How does a small helical protein hold on to a surface that mixes greasy patches with polar groups? The site on this target, an esterase/lipase from Alphaproteobacteria, sets methionine, proline and leucine among serines and charged residues. A binder has to cover the former while repaying any water it strips from the latter.

The target sequence: MDTLQAADTGIWTRAFSNRRNDLITDEVIAKLPQESQAGLRQFSVERLMAYGVHHADAVELRARVAFGERWQTVATNLAEECLAPPPGEIAPPSAVTRANRLYRASALIRMSQMMMLTNTDERYDIYRRAAQLYAEAAAITDDRFRREIDTRAGPVALWRYPAKTDKALARVIVIGGVEGWAMDFSEMGTTLSALGMEAILIDQPGQGETRMVLGTYLRRNWLDAYRDVIDVFEHEESLPLATVGLSMGGSFAIHLAANEPRILACCDNGGTSLPIGAKTMPVPYQRITAHCGDVGEAEVDAIWQTVKPVDPENPVRCPLLIVHGELDPLISKMDATHLFNSAASTDKTMAIYSDGDHCLYNHSDDKHALIGDWLTSRLTRA

The starting minibinder, 66 residues long: MTEEQMAEYDPEFLRLFTELMDLIYLYLYDGDEEAGKEIEEMLEETENPLMRKNLRKTYEFHKEHA

Co-folded model of the target and the binder:
Amino acid sequence: MDTLQAADTGIWTRAFSNRRNDLITDEVIAKLPQESQAGLRQFSVERLMAYGVHHADAVELRARVAFGERWQTVATNLAEECLAPPPGEIAPPSAVTRANRLYRASALIRMSQMMMLTNTDERYDIYRRAAQLYAEAAAITDDRFRREIDTRAGPVALWRYPAKTDKALARVIVIGGVEGWAMDFSEMGTTLSALGMEAILIDQPGQGETRMVLGTYLRRNWLDAYRDVIDVFEHEESLPLATVGLSMGGSFAIHLAANEPRILACCDNGGTSLPIGAKTMPVPYQRITAHCGDVGEAEVDAIWQTVKPVDPENPVRCPLLIVHGELDPLISKMDATHLFNSAASTDKTMAIYSDGDHCLYNHSDDKHALIGDWLTSRLTRA
Amino acid sequence: MTEEQMAEYDPEFLRLFTELMDLIYLYLYDGDEEAGKEIEEMLEETENPLMRKNLRKTYEFHKEHA
């Protein structure tokens, strides 16, 4: 039964509590609960947007948290606000509007678990809800498709973005890091797709839906997951293959490129030369421990020691692009330089953004253009 | 979160950490002995005990794995 909404005429108001972010000083942050301090210090507006949070939502999340509300609560409430019909809504909303609301809600729900460091049922339930919202939006936009592939390392989830062109130029595997995964980096997917590449945004063992929905954890055989995924897609359509890694995903991408001859080009954005070095830092170590599930510390260390983007006996040799932000608070310039110097590639470039942050969240559009054009150049030269 | 974990979100710690990492790579991989002296000076001059502990752990770990 459907009756027309008479309330969409006349004078009505939508109320927002958007507060100025320029008033969020170190002094303000220091007075807040620990979760809120961690969230505000770790997630700039730019970083939130890079993870798929809309600008207005990012500003509002940070503002409400700065005024004393808890990070998880605000992120969750904002997601519910995105899903609720606003005052004066023109009913029925378009498919574009519905998909946009679902993607926004998914991003905010993913942010609500971001300060959780361990594997809990609550965290998994949050991530499943975010995945359901994202899948509902994707069914409307029809531009990205979830795949689940059985591998020797366990079932793996990924989001496939078909090339927008009739004939794909290449396939690109996109690898997330310790905290950001396939659903977070949709703009990389849409950028590569628009450039005529099939983008495979993978949640490797221990990441995203692969960990939190499928229960597949990082193990010593993680490389076999990539080989099996590549086998599936190559059997369906043989294409030139490259990889792009973000943050810790850059370290995985370089290791993959050095150990999988089918990888013809590799881009690292924000990777470390020594992934197990995270052991020296309590928060990063707890996060990489969660990738491995409930195994002991010795096994966590053993698993992460297998990730070797720098390996004198087996260096990367394909064309390599390293993109580095000089203001990166996590990955030093010399760490990125060590990745560059250790590569045996004859075609290697290190692009430095003098004001760039971690993974260039503050230059997302420019970095997507750089990476996309670089890949196009190297994958069409063969 | 523990106090040790919260120290890692301090902007001063993050600045010291990246400076430490630069010095570590200069010392351990490029053979710059002056960088090694600068590391020890940094650790001695870091007043916050939790930050100093974390920076020291990072340095000792890399010495073992270099």

Every structure and binding effect here is calculated, not measured. Each round makes substitutions in the current lead, the best binder so far, and is judged against it.

Round 1. The binder's His62, in helix 4, rests against the target's Leu274. Is isoleucine in place of His62 a neutral change for binding?

Prediction: No, it is detrimental. Isoleucine only grazes Leu274, so its branched shape probably reaches this neighbour poorly. His62 stays.

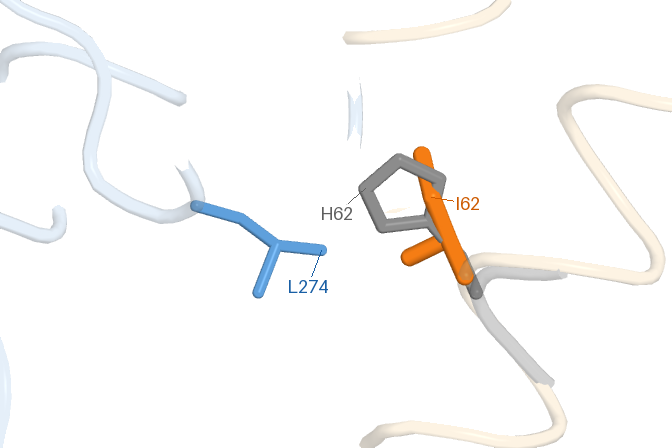
Isoleucine in place of His62 near the target's Leu274, with the old side chain gray, the new one orange and target residues blue. Dashes in these pictures mark polar contacts in a single prediction; only those that persist from model to model count as bonds in the text.

Round 2. Glu4, in binder helix 1, touches the target's Pro282. What is the verdict on tyrosine in place of Glu4: tighter, looser or the same?

Prediction: About the same. Tyrosine meets the target's Gln34 and Leu117 instead, and the binder's His62 loses Leu274. The exchange seems to gain nothing, and Glu4 stays.

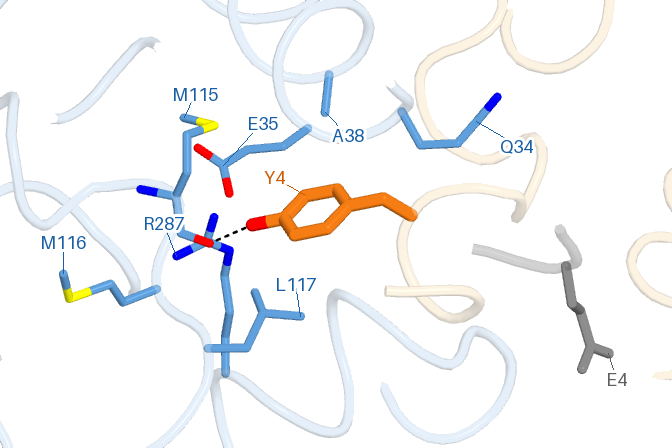
Tyrosine in place of Glu4, with the old binder overlaid on the new pose, near target residues including Gln34 and Leu117.

Round 3. The binder's Glu8 lies against the target's Met281, Pro282 and Val283, and hydrogen-bonds to the Val283 backbone. Is tyrosine in place of Glu8 bad news?

Prediction: No, binding rises. Tyrosine covers Met281, Val283 and Pro284. A ring probably suits this nonpolar stretch better than a carboxylate, enough to outweigh the lost hydrogen bond and the contacts that the binder's Phe13 and His62 give up. Tyr8 joins the current lead.

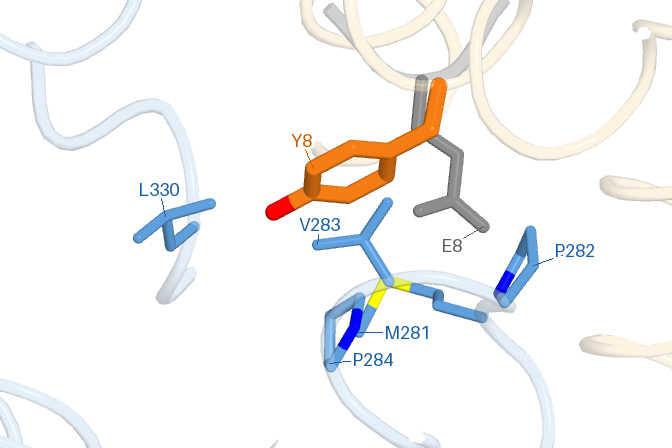
Tyrosine in place of Glu8 beside target residues Met281 to Pro284 and Leu330.

Round 4. The binder's Glu4 still touches the target's Pro282. With tryptophan in place of Glu4, would the complex be more or less stable?

Prediction: About equally stable. The larger side chain finds only the same proline, though the binder's Tyr8 now reaches the target's Leu330. Glu4 stays.

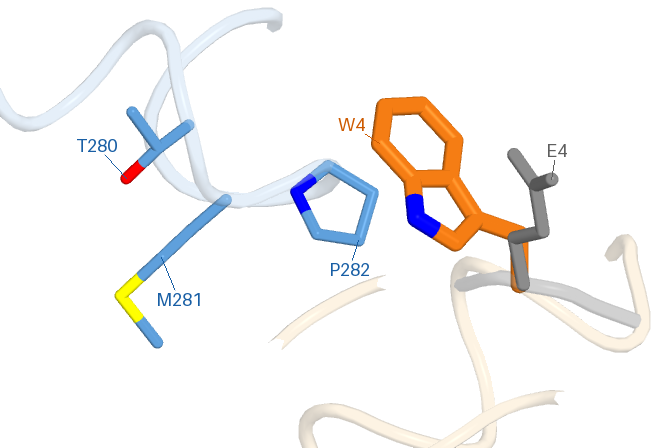
Tryptophan in place of Glu4 near the target's Thr280, Met281 and Pro282.

Round 5. The binder's Tyr8 covers the target's Met281, Val283 and Pro284. Does a variant with tryptophan in place of Tyr8 bind better or worse?

Prediction: Neither. Tryptophan adds the target's Pro282 and Leu330, but tyrosine may already supply most of what this patch rewards. Tyr8 stays.

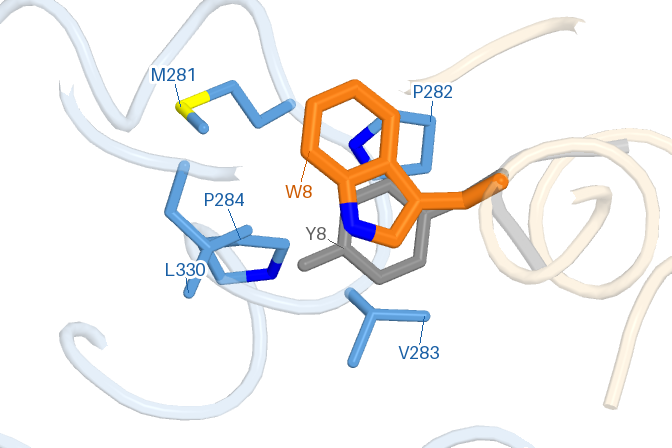
Tryptophan in place of Tyr8 beside target residues Met281 to Pro284 and Leu330.

Round 6. The binder's Gln5 touches the target's Pro282 and Val283 and hydrogen-bonds to Gln286, while Tyr8 covers the same patch as before. Is glutamate in place of Gln5, together with tryptophan in place of Tyr8, neutral?

Prediction: Yes, neutral. Glutamate drops Pro282 but keeps its other partners, and tryptophan adds the target's Leu330. The main interactions survive, and neither substitution is kept.

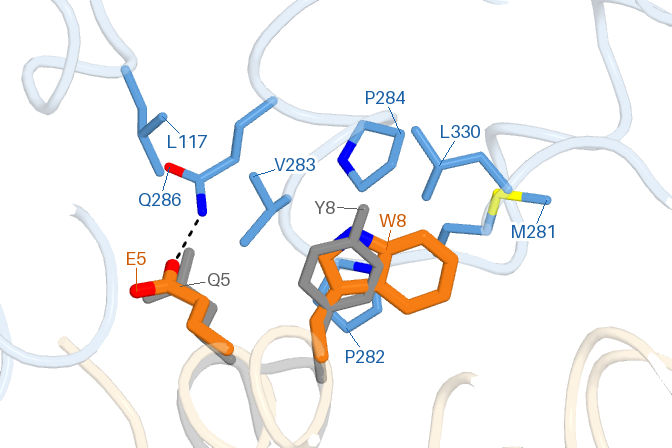
Glutamate in place of Gln5 and tryptophan in place of Tyr8, with target residues including Val283, Gln286 and Leu330.

Round 7. Asp22, in binder helix 2, hydrogen-bonds to the target's Ser332 and the backbone of Met334, and also lies against that methionine. Is binding tighter, looser or the same with valine in place of Asp22?

Prediction: Looser. Valine still touches Met334 but can form neither hydrogen bond. A new one from the binder's Thr18 to the target's Pro329 backbone apparently fails to compensate. Asp22 stays.

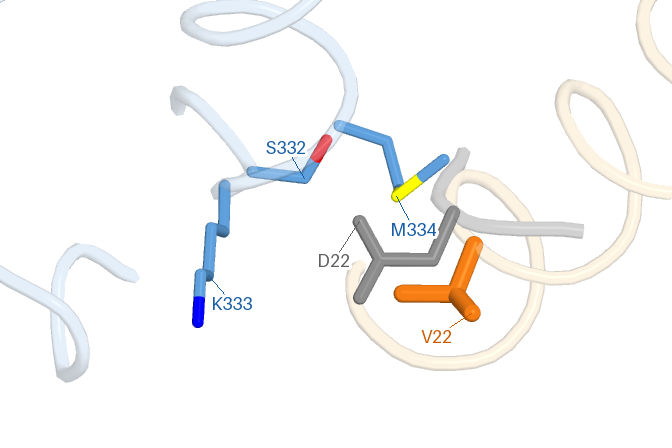
Valine in place of Asp22 beside the target's Ser332, Lys333 and Met334.

Round 8. Glycine has no side chain to offer the target's Pro282, which the binder's Glu4 touches. Is glycine in place of Glu4 bad news?

Prediction: No, it is neutral news. The proline contact nearly vanishes, and the binder's Tyr8 reaches the target's Leu330. With large rings and glycine all tolerated, position 4 seems to contribute little. Glu4 stays.

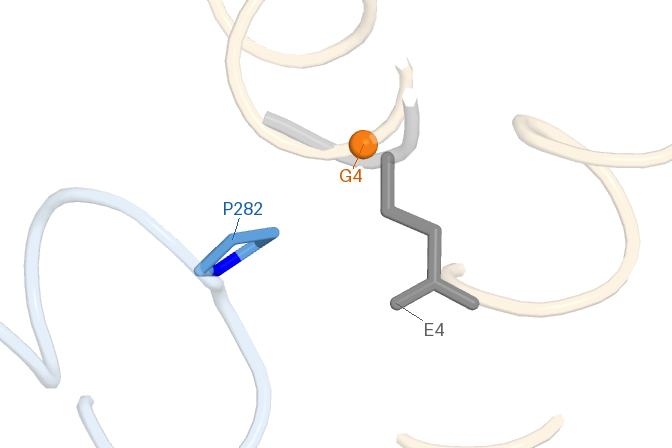
Glycine in place of Glu4 near the target's Pro282.

Round 9. The binder's Tyr25 hydrogen-bonds to the target's Ser273 and Asp335 and lies against Met334, Asp335 and His338. Would isoleucine in place of Tyr25 make the complex more or less stable?

Prediction: More stable. Isoleucine keeps only Met334 and His338, but the binder's Phe13, Thr18 and Phe61 gain the target's Met281, Ser332 and Lys279, respectively. The smaller side chain may let the binder settle more closely, which could be worth more than both hydrogen bonds. Ile25 joins the current lead.

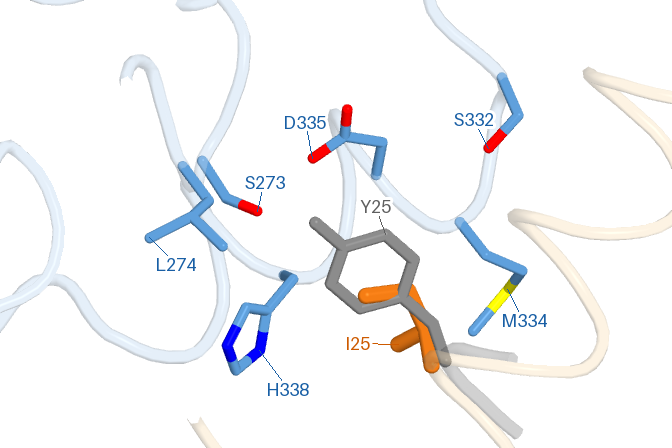
Isoleucine in place of Tyr25, with target residues including Ser273, Met334, Asp335 and His338.

Round 10. The binder's Leu14 touches the target's Pro329, and His62 sits by the target's Leu274. Is binding better or worse with glutamine in place of Leu14 and arginine in place of His62?

Prediction: Better. Glutamine keeps Pro329. Arginine touches Leu274, hydrogen-bonds to the target's Ser273 and forms a salt bridge with Asp335, engaging the two polar partners Tyr25 once held. The binder's Met21 and His65 also gain contacts. Arginine's reach and charge, which isoleucine lacks, offer a plausible explanation, but the credit belongs to the pair. Both join the current lead.

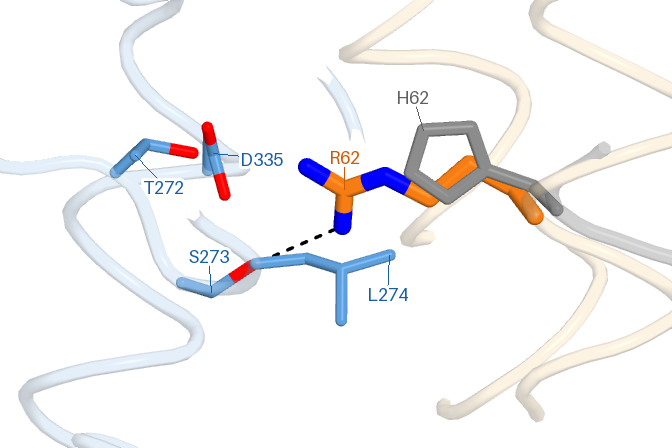
Arginine in place of His62 with the target's Thr272, Ser273, Leu274 and Asp335.

Round 11. The binder's Thr18 touches the target's Pro329 and Ser332. Is isoleucine in place of Thr18 a neutral change?

Prediction: Yes. Isoleucine adds the target's Leu330 and Ile331, and the contacts do not explain why this brings no benefit. Thr18 stays.

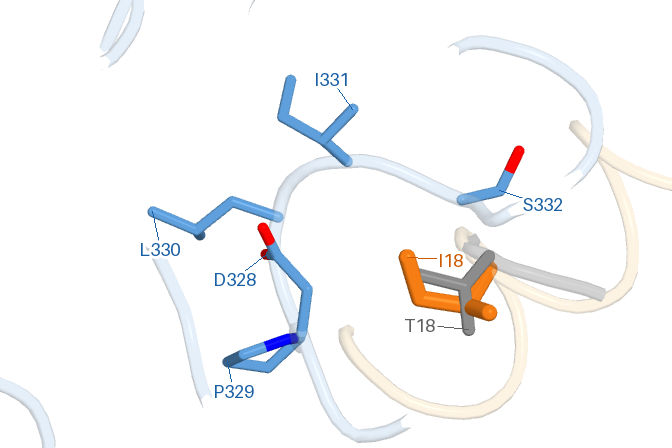
Isoleucine in place of Thr18 along target residues Asp328 to Ser332.

Round 12. The binder's Tyr9 touches the target's Ala38 and Val283, and its His65 touches Leu274. What is the verdict on phenylalanine in place of Tyr9 with asparagine in place of His65?

Prediction: About the same binding. Both retain their partners, phenylalanine adds the target's Gln42, and the binder's Arg62 gains a hydrogen bond to Thr272. These conservative swaps appear to preserve the fit, and neither is kept.

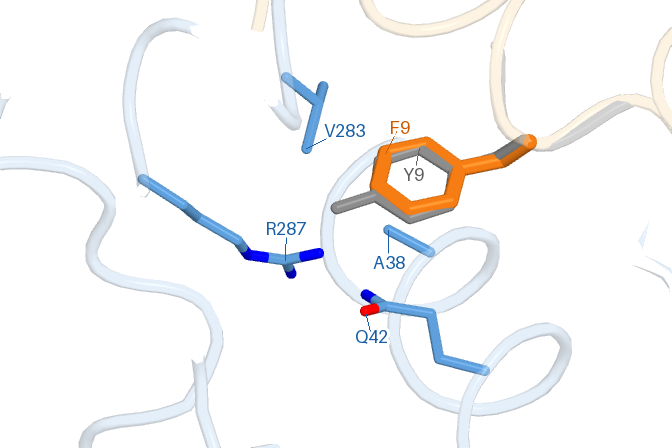
Phenylalanine in place of Tyr9 with the target's Ala38, Gln42, Val283 and Arg287.

Round 13. The binder's Gln5 touches the target's Pro282 and Val283 and hydrogen-bonds to Gln286. Is glutamate in place of Gln5, on its own, bad news?

Prediction: No, it is neutral. All those interactions persist, probably because both side chains have a similar shape and can accept a hydrogen bond. Gln5 stays.

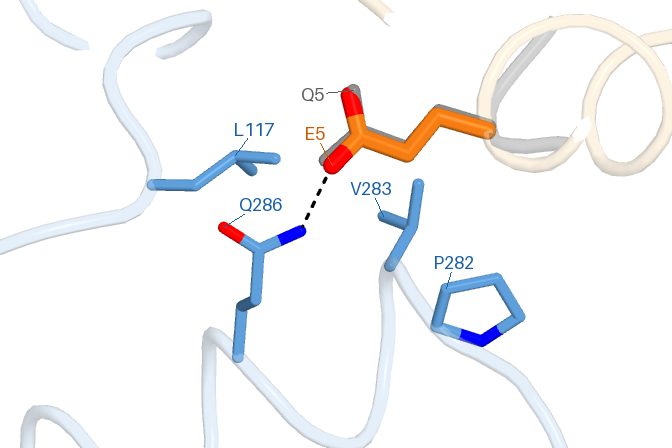
Glutamate in place of Gln5 with the target's Leu117, Pro282, Val283 and Gln286.

Round 14. Ala7, in binder helix 1, makes no lasting contact with the target. Would valine in place of Ala7 leave the complex more or less stable?

Prediction: More stable. Valine stays clear of the target too, while the binder's Tyr8 gains Leu330 and Gln5 loses Pro282. The Leu330 contact also appears in neutral rounds, so the contacts leave this gain unexplained. Val7 joins the current lead.

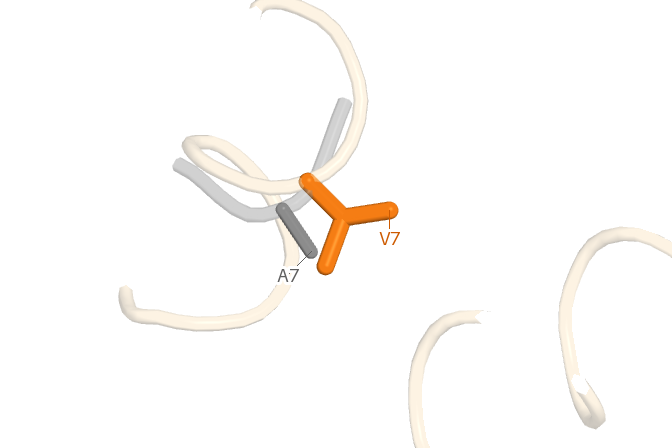
Valine in place of Ala7, with no target residue near enough to be drawn.

Round 15. The binder's Met1 touches the target's Ala38, and its Asp30 just brushes Met334. Does a variant with phenylalanine in place of Met1 and glutamate in place of Asp30 bind better or worse?

Prediction: Neither. Phenylalanine spreads over the target's Gln34, Glu35, Ala38 and Leu117, and glutamate hydrogen-bonds to Asn341. These contacts may be too peripheral to matter, and neither substitution is kept.

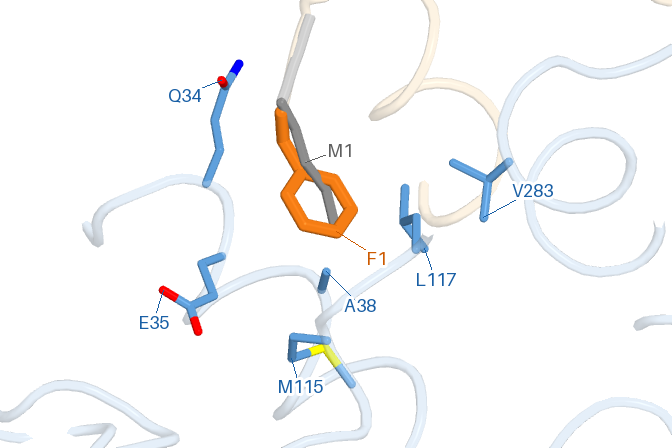
Phenylalanine in place of Met1, with target residues including Gln34, Glu35, Ala38 and Leu117.

Round 16. The binder's Asp22 still hydrogen-bonds to the target's Ser332 and Met334 backbone. Is leucine in place of Asp22 neutral?

Prediction: No, it is strongly detrimental. Leucine touches Met334 but, like valine, forfeits both hydrogen bonds. The binder's Met21 gains Ser332, but Thr18 loses Pro329 and Ser332, and Leu26 loses Met334, suggesting that the extra bulk also disturbs the seating of helix 2. Asp22 stays.

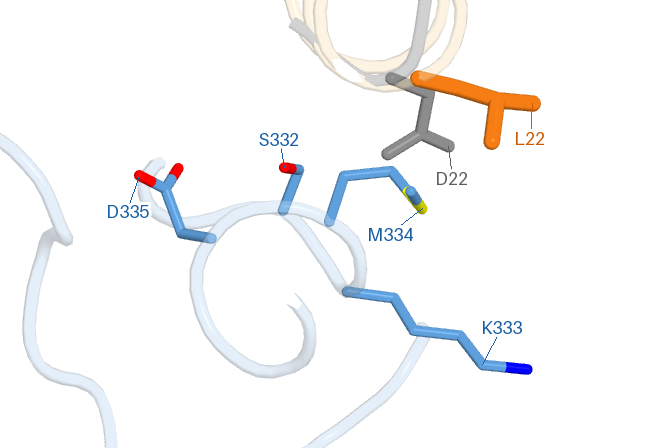
Leucine in place of Asp22 beside target residues Ser332 to Asp335.

The best design overall comes from round 14 and carries Val7, Tyr8, Gln14, Ile25 and Arg62. It is predicted to bind far better than the start, with a confidently modelled interface.

Its sequence: MTEEQMVYYDPEFQRLFTELMDLIILYLYDGDEEAGKEIEEMLEETENPLMRKNLRKTYEFRKEHA

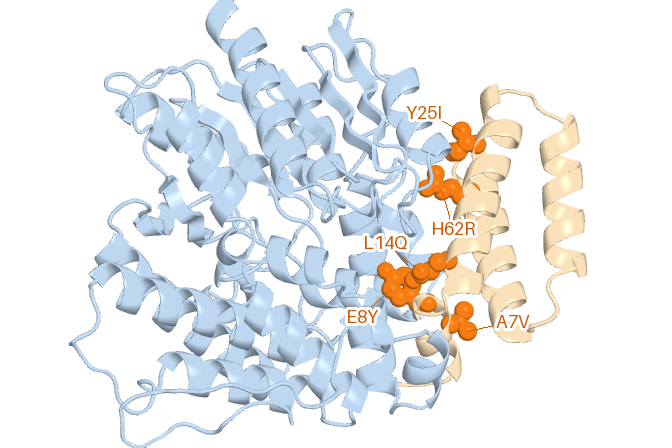
The final complex, with the target pale blue, the binder pale orange and the side chains that differ from the start as orange spheres.

What does this target want from a binder? The predictions favor an aromatic ring at binder position 8 over the target's Met281, Val283 and Pro284, aspartate at 22 to hydrogen-bond with Ser332 and the Met334 backbone, and a compact nonpolar side chain at 25 against Met334 and His338. They also favor arginine at 62, facing the target's Ser273 and Asp335, though only tested alongside glutamine at 14, and valine at 7 for reasons unknown. The binder's Phe13 and Phe17 against Met281, and Phe61 across Leu274 to Thr280, also carry the modelled interface but are never varied.

The predictions argue against nonpolar replacements for Asp22 and against isoleucine at 62. Extra contacts from binder positions 1, 4, 18 and 30 bring no computed gain, so matching a side chain's shape and polarity to its patch appears to matter more than touching more of the target.